Changes to a nanobody modelled against bacilliredoxin SAR1441

The target was bacilliredoxin SAR1441 from Staphylococcus aureus: MNAYDAYMKEIAQQMRGELTQNGFTSLETSEEVSEYMNQVNADDTTFVVINSTCGCAAGLARPAAVAVATQNEHRPTNTVTVFAGQDKEATATMREFIQQVPSSPSYALFKGRDLVYFMPREFIEGRDINDIAMDLKDAFDENCK

The starting binder was a nanobody of 122 residues: EVQLVESGGGLVQPGGSLRLSCAASGFTSSSNVFSWVRQAPGKGLEWIGRIFYSGNTNYNPSLESLVTISRDNSKNTLYLQMNSLRAEDTATYYCARERPAYVDPLSRMDYWGQGTTVTVSS

Modelled complex:
Amino acid sequence: MNAYDAYMKEIAQQMRGELTQNGFTSLETSEEVSEYMNQVNADDTTFVVINSTCGCAAGLARPAAVAVATQNEHRPTNTVTVFAGQDKEATATMREFIQQVPSSPSYALFKGRDLVYFMPREFIEGRDINDIAMDLKDAFDENCK
Amino acid sequence: EVQLVESGGGLVQPGGSLRLSCAASGFTSSSNVFSWVRQAPGKGLEWIGRIFYSGNTNYNPSLESLVTISRDNSKNTLYLQMNSLRAEDTATYYCARERPAYVDPLSRMDYWGQGTTVTVSS
Repeated sequence: MNAYDAYMKEIAQQMRGELTQNGFTSLETSEEVSEYMNQVNADDTTFVVINSTCGCAAGLARPAAVAVATQNEHRPTNTVTVFAGQDKEATATMREFIQQVPSSPSYALFKGRDLVYFMPREFIEGRDINDIAMDLKDAFDENCK
Repeated sequence: EVQLVESGGGLVQPGGSLRLSCAASGFTSSSNVFSWVRQAPGKGLEWIGRIFYSGNTNYNPSLESLVTISRDNSKNTLYLQMNSLRAEDTATYYCARERPAYVDPLSRMDYWGQGTTVTVSS
């Protein structure tokens, strides 16, 4: 591993920590994703953050996700994350479950194995963080009762 | 009170151009995503495209070469520019606020304008 790769891994660990320190499970291999998603119950809700190193993930996607996942009255059963660009195989496997055009950062919400909500990067980038949080709150209130 | 008000409709000759406007007001959210949708007489709703707060757009592939969507966030107004209009573009044109979801774009519209009518005829 060269010095650049070591540096990028350290930065990525800080960005994972923003989610994992707030109750998100980081799924970092294809096997971890498959095992996690295949064991959920039909009435469980799973909130997925597709993490990214980009500025809109840092300033918007991660903080909005953390705020809603930790403070909303109606919360998903499970909170997980995959890191686009860093954990490429895990991300690709999660995208097989999502079956939407690849987008990072992004949010997905499952009920059982069914995708019930997807917010692509275009609904995150350039927006007011409170509007993003409000959209997530509405998704949680609708699906996580 | 949430309002979306379309304007700029009217009679236009084939081959002509027209710009529609939609003034948005009363939303609690300030960084909304909006869509244009049309309904030709006796037909179902047809999604034209959407514009994100950033100014990025997505279009119905069948209409992409005919339309351009833009917005002025300082005026809370969005626009639909239509060119090379044909009789088949005769419709009522609506703007709508779009919420994120993976389902069909039309099912994501929670607030709708009253519509503005465009008639393309000689």

The site combined a strand of the target (Leu115 to Met119), helical residues including Glu122, Phe123, Asp131, Asp135 and Asp138, and a loop carrying Arg127. At the start, the binder's CDR1 loop met target Phe123, Arg127 and Asp131, CDR2 lay against Glu122 and Phe123, and CDR3 reached across the strand and the helices. Residues are numbered sequentially along each chain, not by an antibody scheme. None of these binders was made or tested, so every structure and binding effect is a prediction. Each variant was built from the best design so far, called the parent.

1. The first change was serine 31 to aspartate, in CDR1. The serine had rested against target Arg127 and hydrogen-bonded to both Arg127 and Asp131. Variant versus parent in predicted binding: a large advantage to the parent. The variant had no reliable pose. A likely reason is that the change put a negative charge beside target Asp131 while removing a hydroxyl that could donate a hydrogen bond.

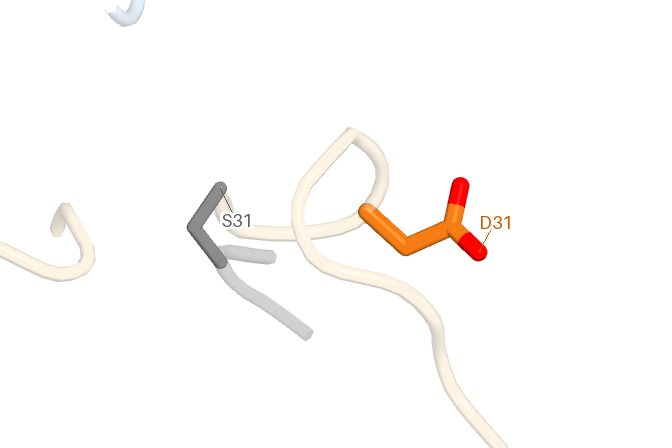
Serine 31 to aspartate is shown with the old binder laid onto the new pose; in all close-ups the old side chain is gray, the new one orange and any target residues blue. Here and below, any dashes link polar atoms that lie close in one sampled model; some don't hold up in repeat predictions, and the text doesn't count them.

2. This variant combined threonine 28 to valine, serine 31 to valine, tyrosine 53 to glutamine and arginine 99 to histidine. Binder Thr28 and Tyr53 had only grazed target Met134 and Gly126, respectively, while Ser31 bonded to target Arg127 and Asp131, and Arg99 formed a salt bridge with target Asp138. The set was flagged for a large predicted loss of affinity. No dependable pose emerged. Losing the hydroxyl and the salt bridge could explain this, but no single change could be blamed.

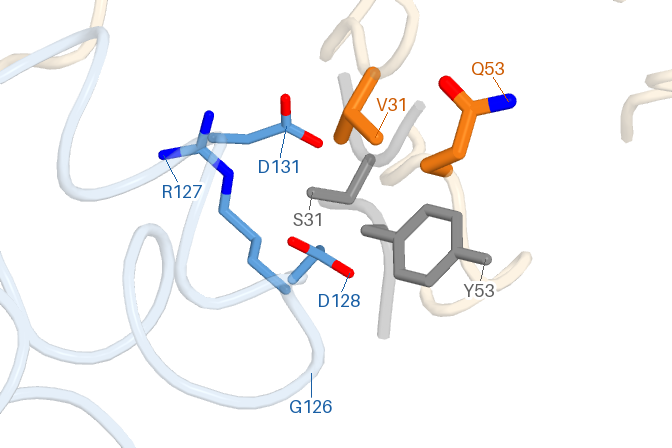
Serine 31 to valine and tyrosine 53 to glutamine are shown with target Gly126, Arg127, Asp128 and Asp131.

3. Next came alanine 101 to glycine, in CDR3, where the alanine had lightly brushed target Phe118. The change seemed to help predicted binding greatly, and the variant became the parent. Gly101 itself only skimmed target Phe118 and Pro120, but neighboring binder Tyr102 gained packing against target Tyr117 and Phe118. Some contacts lapsed, including that of binder Pro100 with target Tyr117. Removing the methyl group probably gave the loop the room or flexibility to settle against the strand.

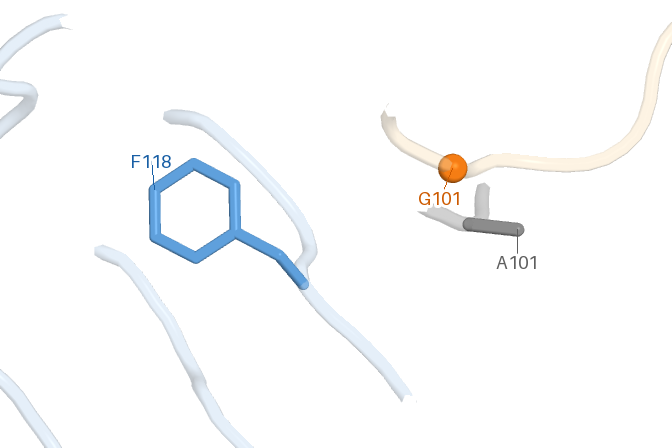
Alanine 101 to glycine is shown with target Phe118.

4. The change was tyrosine 102 to phenylalanine. This CDR3 tyrosine had lain against target Gln100 and the strand from Leu115 to Phe118, with a hydrogen bond to the Leu115 backbone. In the computed comparison of binding, the advantage went to the parent. Phe102 kept most of the packing but lost the hydrogen bond and the contact with target Phe118. In this pose, the hydroxyl apparently helped fasten the ring to the strand.

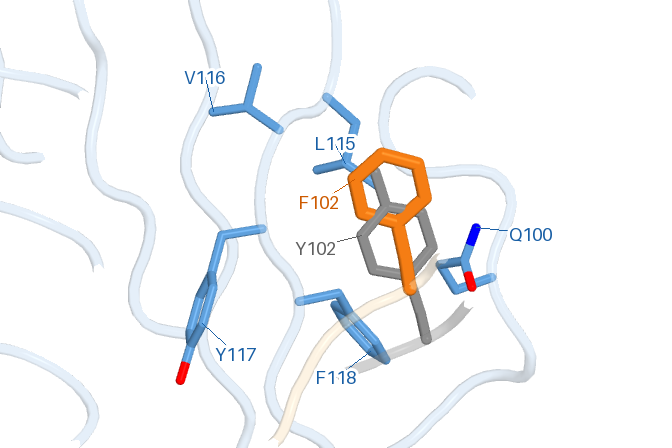
Tyrosine 102 to phenylalanine is shown with target Gln100 and Leu115 to Phe118.

5. Four CDR3 changes came together: glycine 101 to alanine, tyrosine 102 to phenylalanine, leucine 106 to glutamine and serine 107 to tyrosine. Gly101 had skimmed target Phe118 and Pro120, Tyr102 had gripped the strand, and the other two had no consistent target contact. The prediction flagged a large drop in affinity, and the binder could not be placed with confidence. The first two changes each installed a residue that had fared worse in a single comparison, so little could be learned about positions 106 and 107.

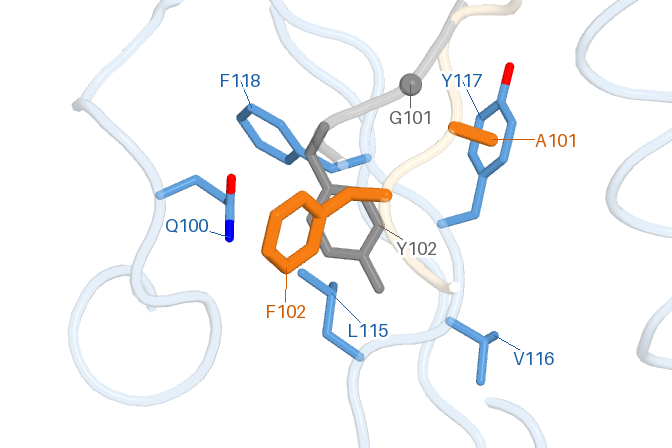
Tyrosine 102 to phenylalanine and glycine 101 to alanine are shown with target Gln100 and Leu115 to Phe118.

6. In CDR2, phenylalanine 52 to arginine replaced a ring that had rested on target Glu122 and Phe123. This seemed to hurt modelled binding badly, and no trustworthy pose remained. Although arginine might have paired with the glutamate, the result suggested that this position needed nonpolar packing more than a complementary charge.

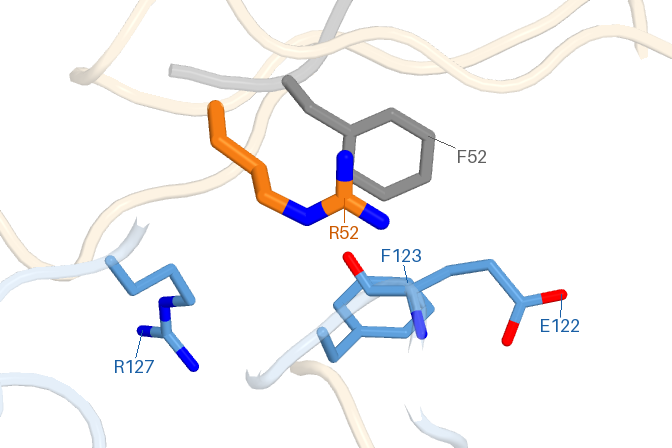
Phenylalanine 52 to arginine is shown with target Glu122, Phe123 and Arg127.

7. This variant carried serine 29 to glycine, serine 30 to tyrosine, valine 33 to methionine and proline 100 to valine. Both serines had contacted target Asp131, Val33 had touched target Phe123, and Pro100 had sat against target Met119, Phe123 and Asp135. Predicted binding favored the parent by a wide margin. The pose shifted, and none of the three new CDR1 residues held a lasting contact. Val100 kept the proline's packing and added a hydrogen bond from its backbone to target Tyr117. The loosening of CDR1 probably outweighed that gain.

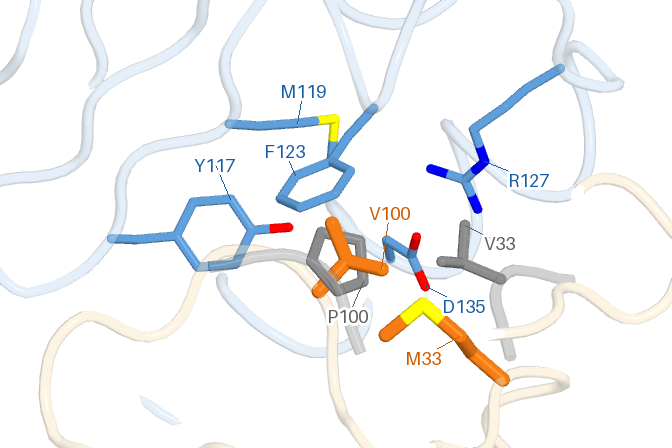
Proline 100 to valine and valine 33 to methionine are shown with target Tyr117, Met119, Phe123, Arg127 and Asp135.

8. The changes were phenylalanine 52 to leucine, proline 100 to valine, tyrosine 102 to phenylalanine and serine 107 to leucine. On the target, Phe52 had touched Glu122 and Phe123, Pro100 had touched Met119, Phe123 and Asp135, and Tyr102 had held the strand; Ser107 had no regular partner. The set was flagged for a slight predicted gain in affinity, and all four changes were carried forward. The pose shifted. Leu52 kept the old ring's partners, and the Val100 backbone bonded to target Tyr117, plausibly because valine has the amide hydrogen that proline lacks. Phe102 now lay among target Tyr117, Asp138, Ala139 and Glu142, and Leu107 also reached Glu142. The gain could be credited only to the combination.

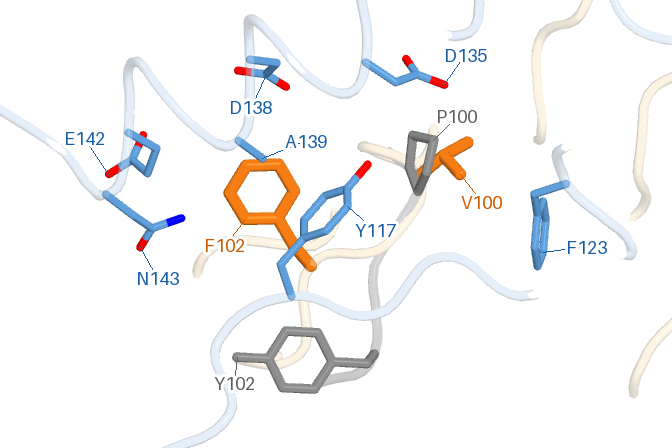
Tyrosine 102 to phenylalanine and proline 100 to valine are shown, with the old binder laid onto the new pose, beside target residues including Tyr117, Phe123, Asp138 and Glu142.

9. The next change was tyrosine 53 to methionine, in CDR2. In the new parent, the tyrosine had leaned on target Arg127 and hydrogen-bonded to the backbone of target Glu122. The change seemed to hurt predicted binding. Met53 touched target Phe123 and Arg127 but made no such bond, and binder Ser29, Ser30 and Ser31 each lost hydrogen bonding. A polar anchor at position 53 may have helped steady CDR1.

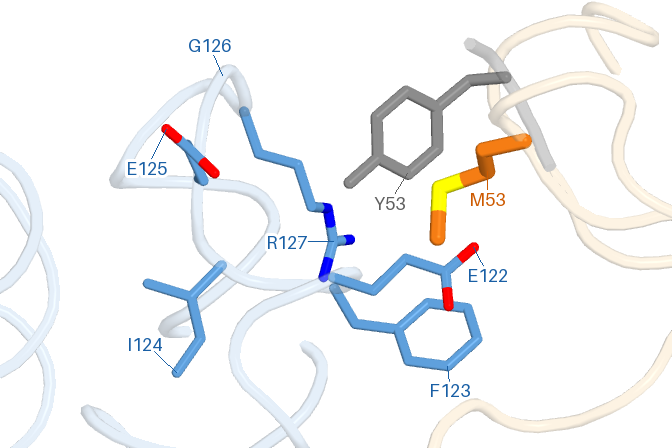
Tyrosine 53 to methionine is shown with target Glu122 to Arg127.

10. Tyrosine 53 to histidine replaced the same ring, with its contacts to target Glu122 and Arg127. Variant versus parent in modelled binding: a slight advantage to the variant, which became the parent. His53 stayed against target Arg127 and bonded to the backbone of target Glu125 instead. The smaller polar ring perhaps fitted this loop a little better while still providing both packing and a hydrogen bond.

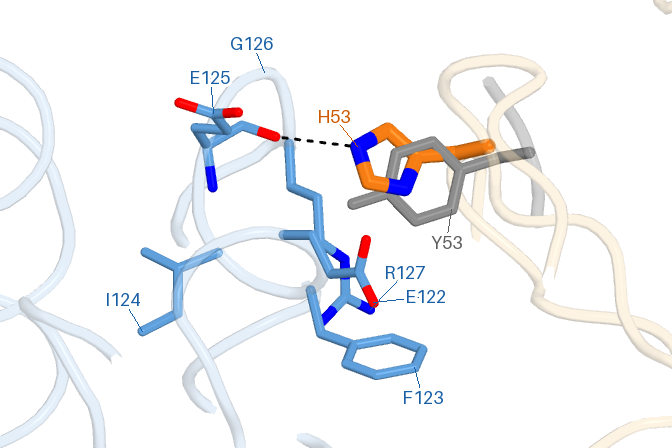
Tyrosine 53 to histidine is shown with target Glu122 to Arg127.

11. Histidine 53 to glutamine then exchanged the ring that contacted target Glu125 and Arg127 for a flexible amide. The flag on this change was a predicted loss of affinity. Gln53 found no stable partner, and binder Ser31 stopped packing against target Arg127. The ability to form hydrogen bonds was apparently not enough without a rigid ring to position the polar group.

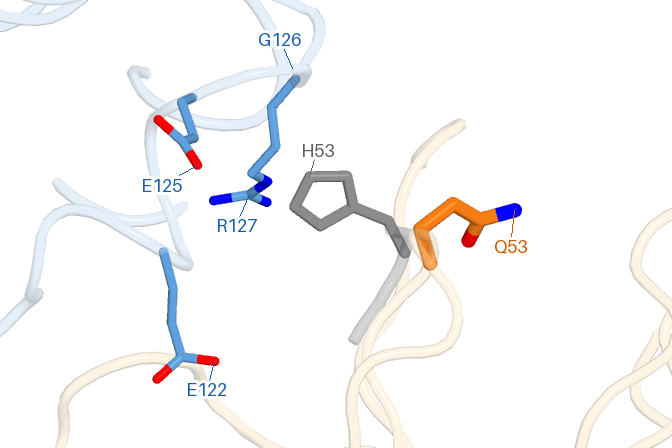
Histidine 53 to glutamine is shown with target Glu122, Glu125, Gly126 and Arg127.

12. This variant combined serine 31 to lysine, leucine 52 to phenylalanine, valine 100 to tyrosine and valine 103 to tryptophan. The old target partners were Arg127 and Asp131 for Ser31, Glu122 and Phe123 for Leu52, and Tyr117, Met119 and Phe123 for Val100. Val103 had lain along target Leu115 to Tyr117, bonded backbone to backbone with Val116. Together the changes seemed to hurt computed binding. In a shifted pose, Tyr100 made broad contact with the target, but Lys31 lacked the serine's hydrogen bonds, Ser30 lost its bonds to target Asp131, and Trp103 held only target Val116. The added bulk may have displaced the binder, though the individual effects were not separable.

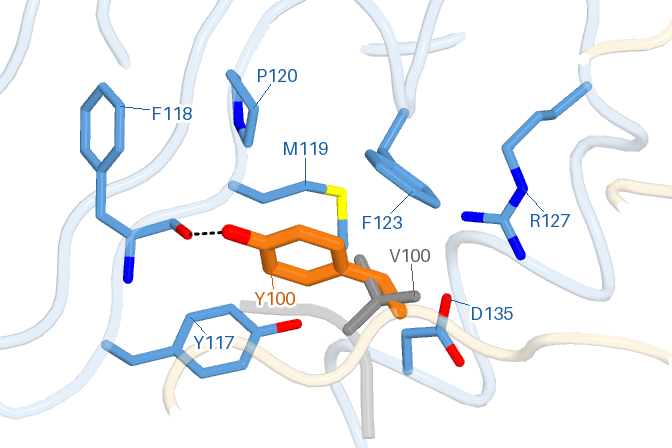
Valine 100 to tyrosine is shown with target Tyr117 to Pro120, Phe123, Arg127 and Asp135.

13. Leucine 52 to phenylalanine was then tried alone, at the contact with target Glu122 and Phe123. In predicted binding, the parent held a large advantage. Phe52 touched the same residues, and binder Ser54 and Asn56 gained contacts with target Glu122, but binder Ser30 and Ser31 lost hydrogen bonds to target Asp131. The earlier pose had accommodated phenylalanine; in this one, the larger side chain probably levered CDR1 out of position.

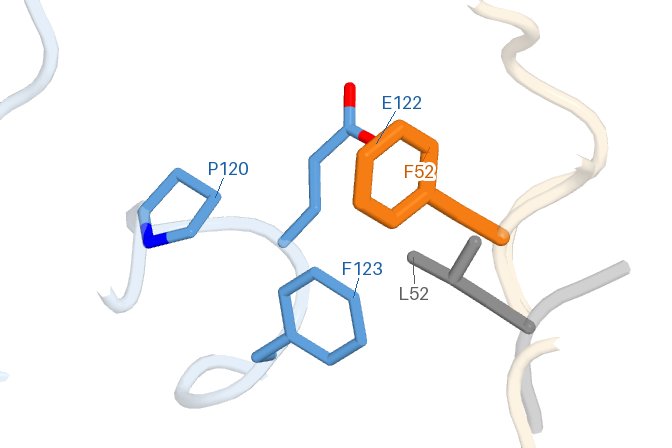
Leucine 52 to phenylalanine is shown with target Pro120, Glu122 and Phe123.

14. The change was arginine 50 to phenylalanine, in CDR2, where the arginine had rested against target Phe123. It was flagged as making little difference to predicted affinity, and the parent was kept. Phe50 made the same contact. Binder Ser31 gained contacts while His53 lost its hold on the target loop, and these effects may have cancelled. The charge at position 50 did not appear essential.

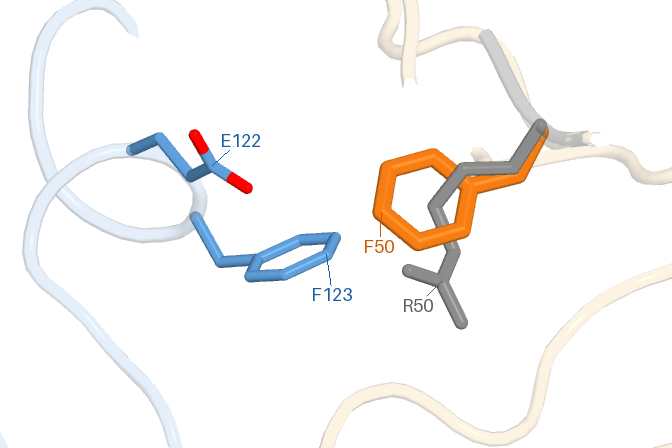
Arginine 50 to phenylalanine is shown with target Glu122 and Phe123.

15. Glycine 101 to leucine added a side chain where the binder's backbone had hydrogen-bonded to the backbone of target Phe118. This seemed to hurt predicted binding severely, leaving no credible pose. Such a close approach between main chains probably left no room for leucine.

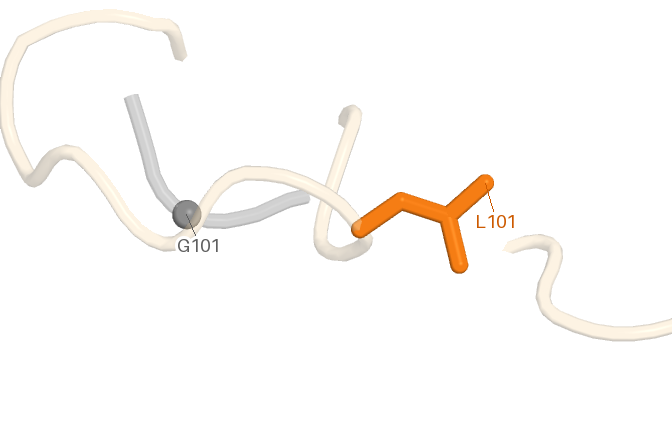
Glycine 101 to leucine is shown with the old binder laid onto the new pose.

16. The changes were histidine 53 to glutamate, arginine 99 to lysine, valine 103 to leucine and leucine 107 to lysine. On the target, His53 had held Glu125 and Arg127, Arg99 had formed salt bridges with Asp138 and Glu142, Val103 had paired with the strand, and Leu107 had touched Glu142. The computed binding comparison went heavily to the parent. Lys107 gained a salt bridge with target Glu142, but Glu53 and Lys99 had no persistent contacts, Leu103 kept its packing without the backbone bond, and CDR1 lost hydrogen bonds. The new charge pair presumably could not offset losses spread over all three loops.

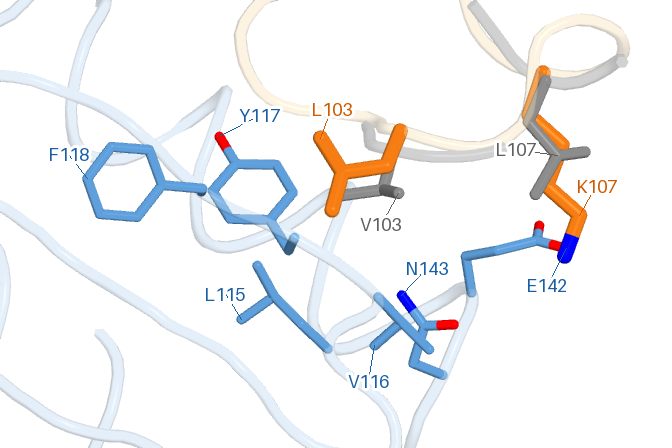
Valine 103 to leucine and leucine 107 to lysine are shown with target Leu115 to Phe118, Glu142 and Asn143.

17. Phenylalanine 102 to tyrosine put a hydroxyl back on the ring, which now sat among target Tyr117, Asp138, Ala139 and Glu142. The prediction flagged a loss of affinity. Tyr102 formed hydrogen bonds to target Asp138 and Ala139 but no longer packed against Ala139, and binder Leu107 lost contact with target Glu142. The new bonds may not have repaid the lost packing and the cost of stripping water from the hydroxyl. The preference seen in variant 4 had reversed, probably because the ring had different surroundings.

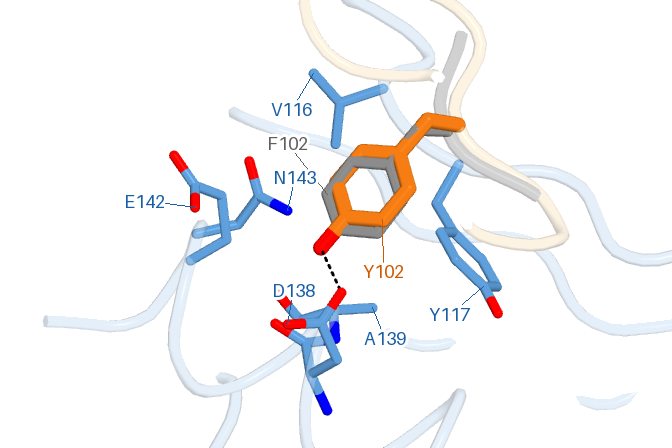
Phenylalanine 102 to tyrosine is shown with target Val116, Tyr117, Asp138, Ala139, Glu142 and Asn143.

18. Glycine 101 to valine altered the residue whose backbone paired with that of target Phe118. The change seemed to hurt modelled binding greatly, and no reliable pose was found. Together with the alanine and leucine results, this suggested that the position needed glycine's small size or its backbone freedom.

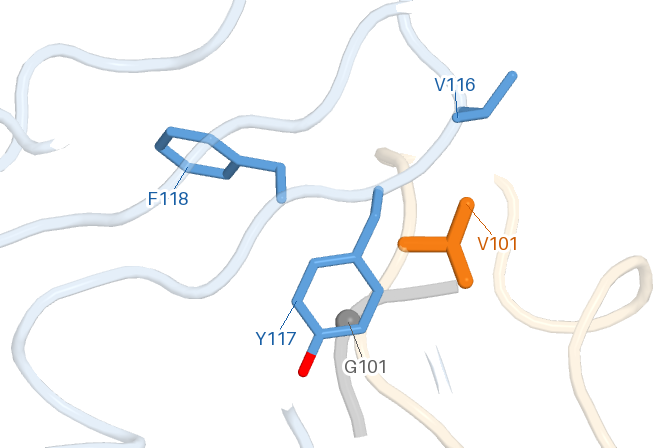
Glycine 101 to valine is shown with target Val116, Tyr117 and Phe118.

The best design overall was variant 10: EVQLVESGGGLVQPGGSLRLSCAASGFTSSSNVFSWVRQAPGKGLEWIGRILHSGNTNYNPSLESLVTISRDNSKNTLYLQMNSLRAEDTATYYCARERVGFVDPLLRMDYWGQGTTVTVSS

It carried phenylalanine 52 to leucine, tyrosine 53 to histidine, proline 100 to valine, alanine 101 to glycine, tyrosine 102 to phenylalanine and serine 107 to leucine. Its predicted binding was far better than that of the starting design, and its interface was modelled with confidence.

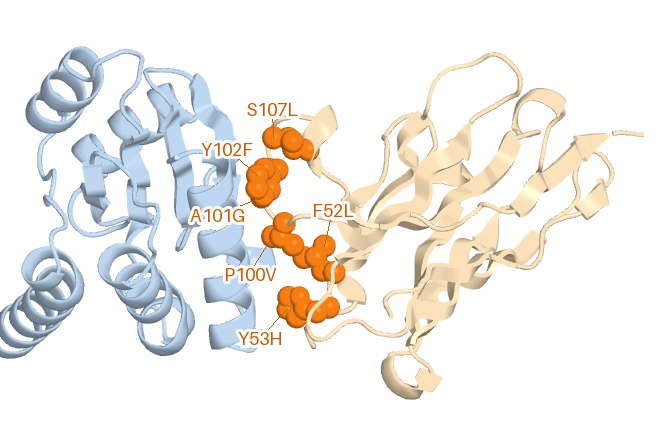
The whole final complex is shown with the target pale blue, the binder pale orange and the side chains that differ from the start as orange spheres.

Against this target, the predictions favored a CDR3 that lay along the strand and hydrogen-bonded to it through the backbones of binder Val100, Gly101 and Val103. Glycine at 101 was the clearest requirement. Beside this segment, binder Phe102 packed between target Tyr117 and the helix, Arg99 paired with target Asp138 and Glu142, and Leu107 touched Glu142, although positions 99, 100, 103 and 107 were never changed alone. In CDR2, the predictions favored a moderately sized nonpolar leucine at 52, against target Glu122 and Phe123, and a hydrogen-bonding ring at 53, preferably histidine, against target Arg127. Position 50 accepted either arginine or phenylalanine. In CDR1, they favored small hydroxyl side chains at 29 to 31 around target Asp131.

The predictions disfavored a side chain at binder position 101, a negative charge at 31, arginine at 52 and flexible side chains at 53. In the final pose they also disfavored phenylalanine at 52 and tyrosine at 102. Variants that gained contacts elsewhere while loosening CDR1's hold on target Asp131 were repeatedly predicted to bind less well.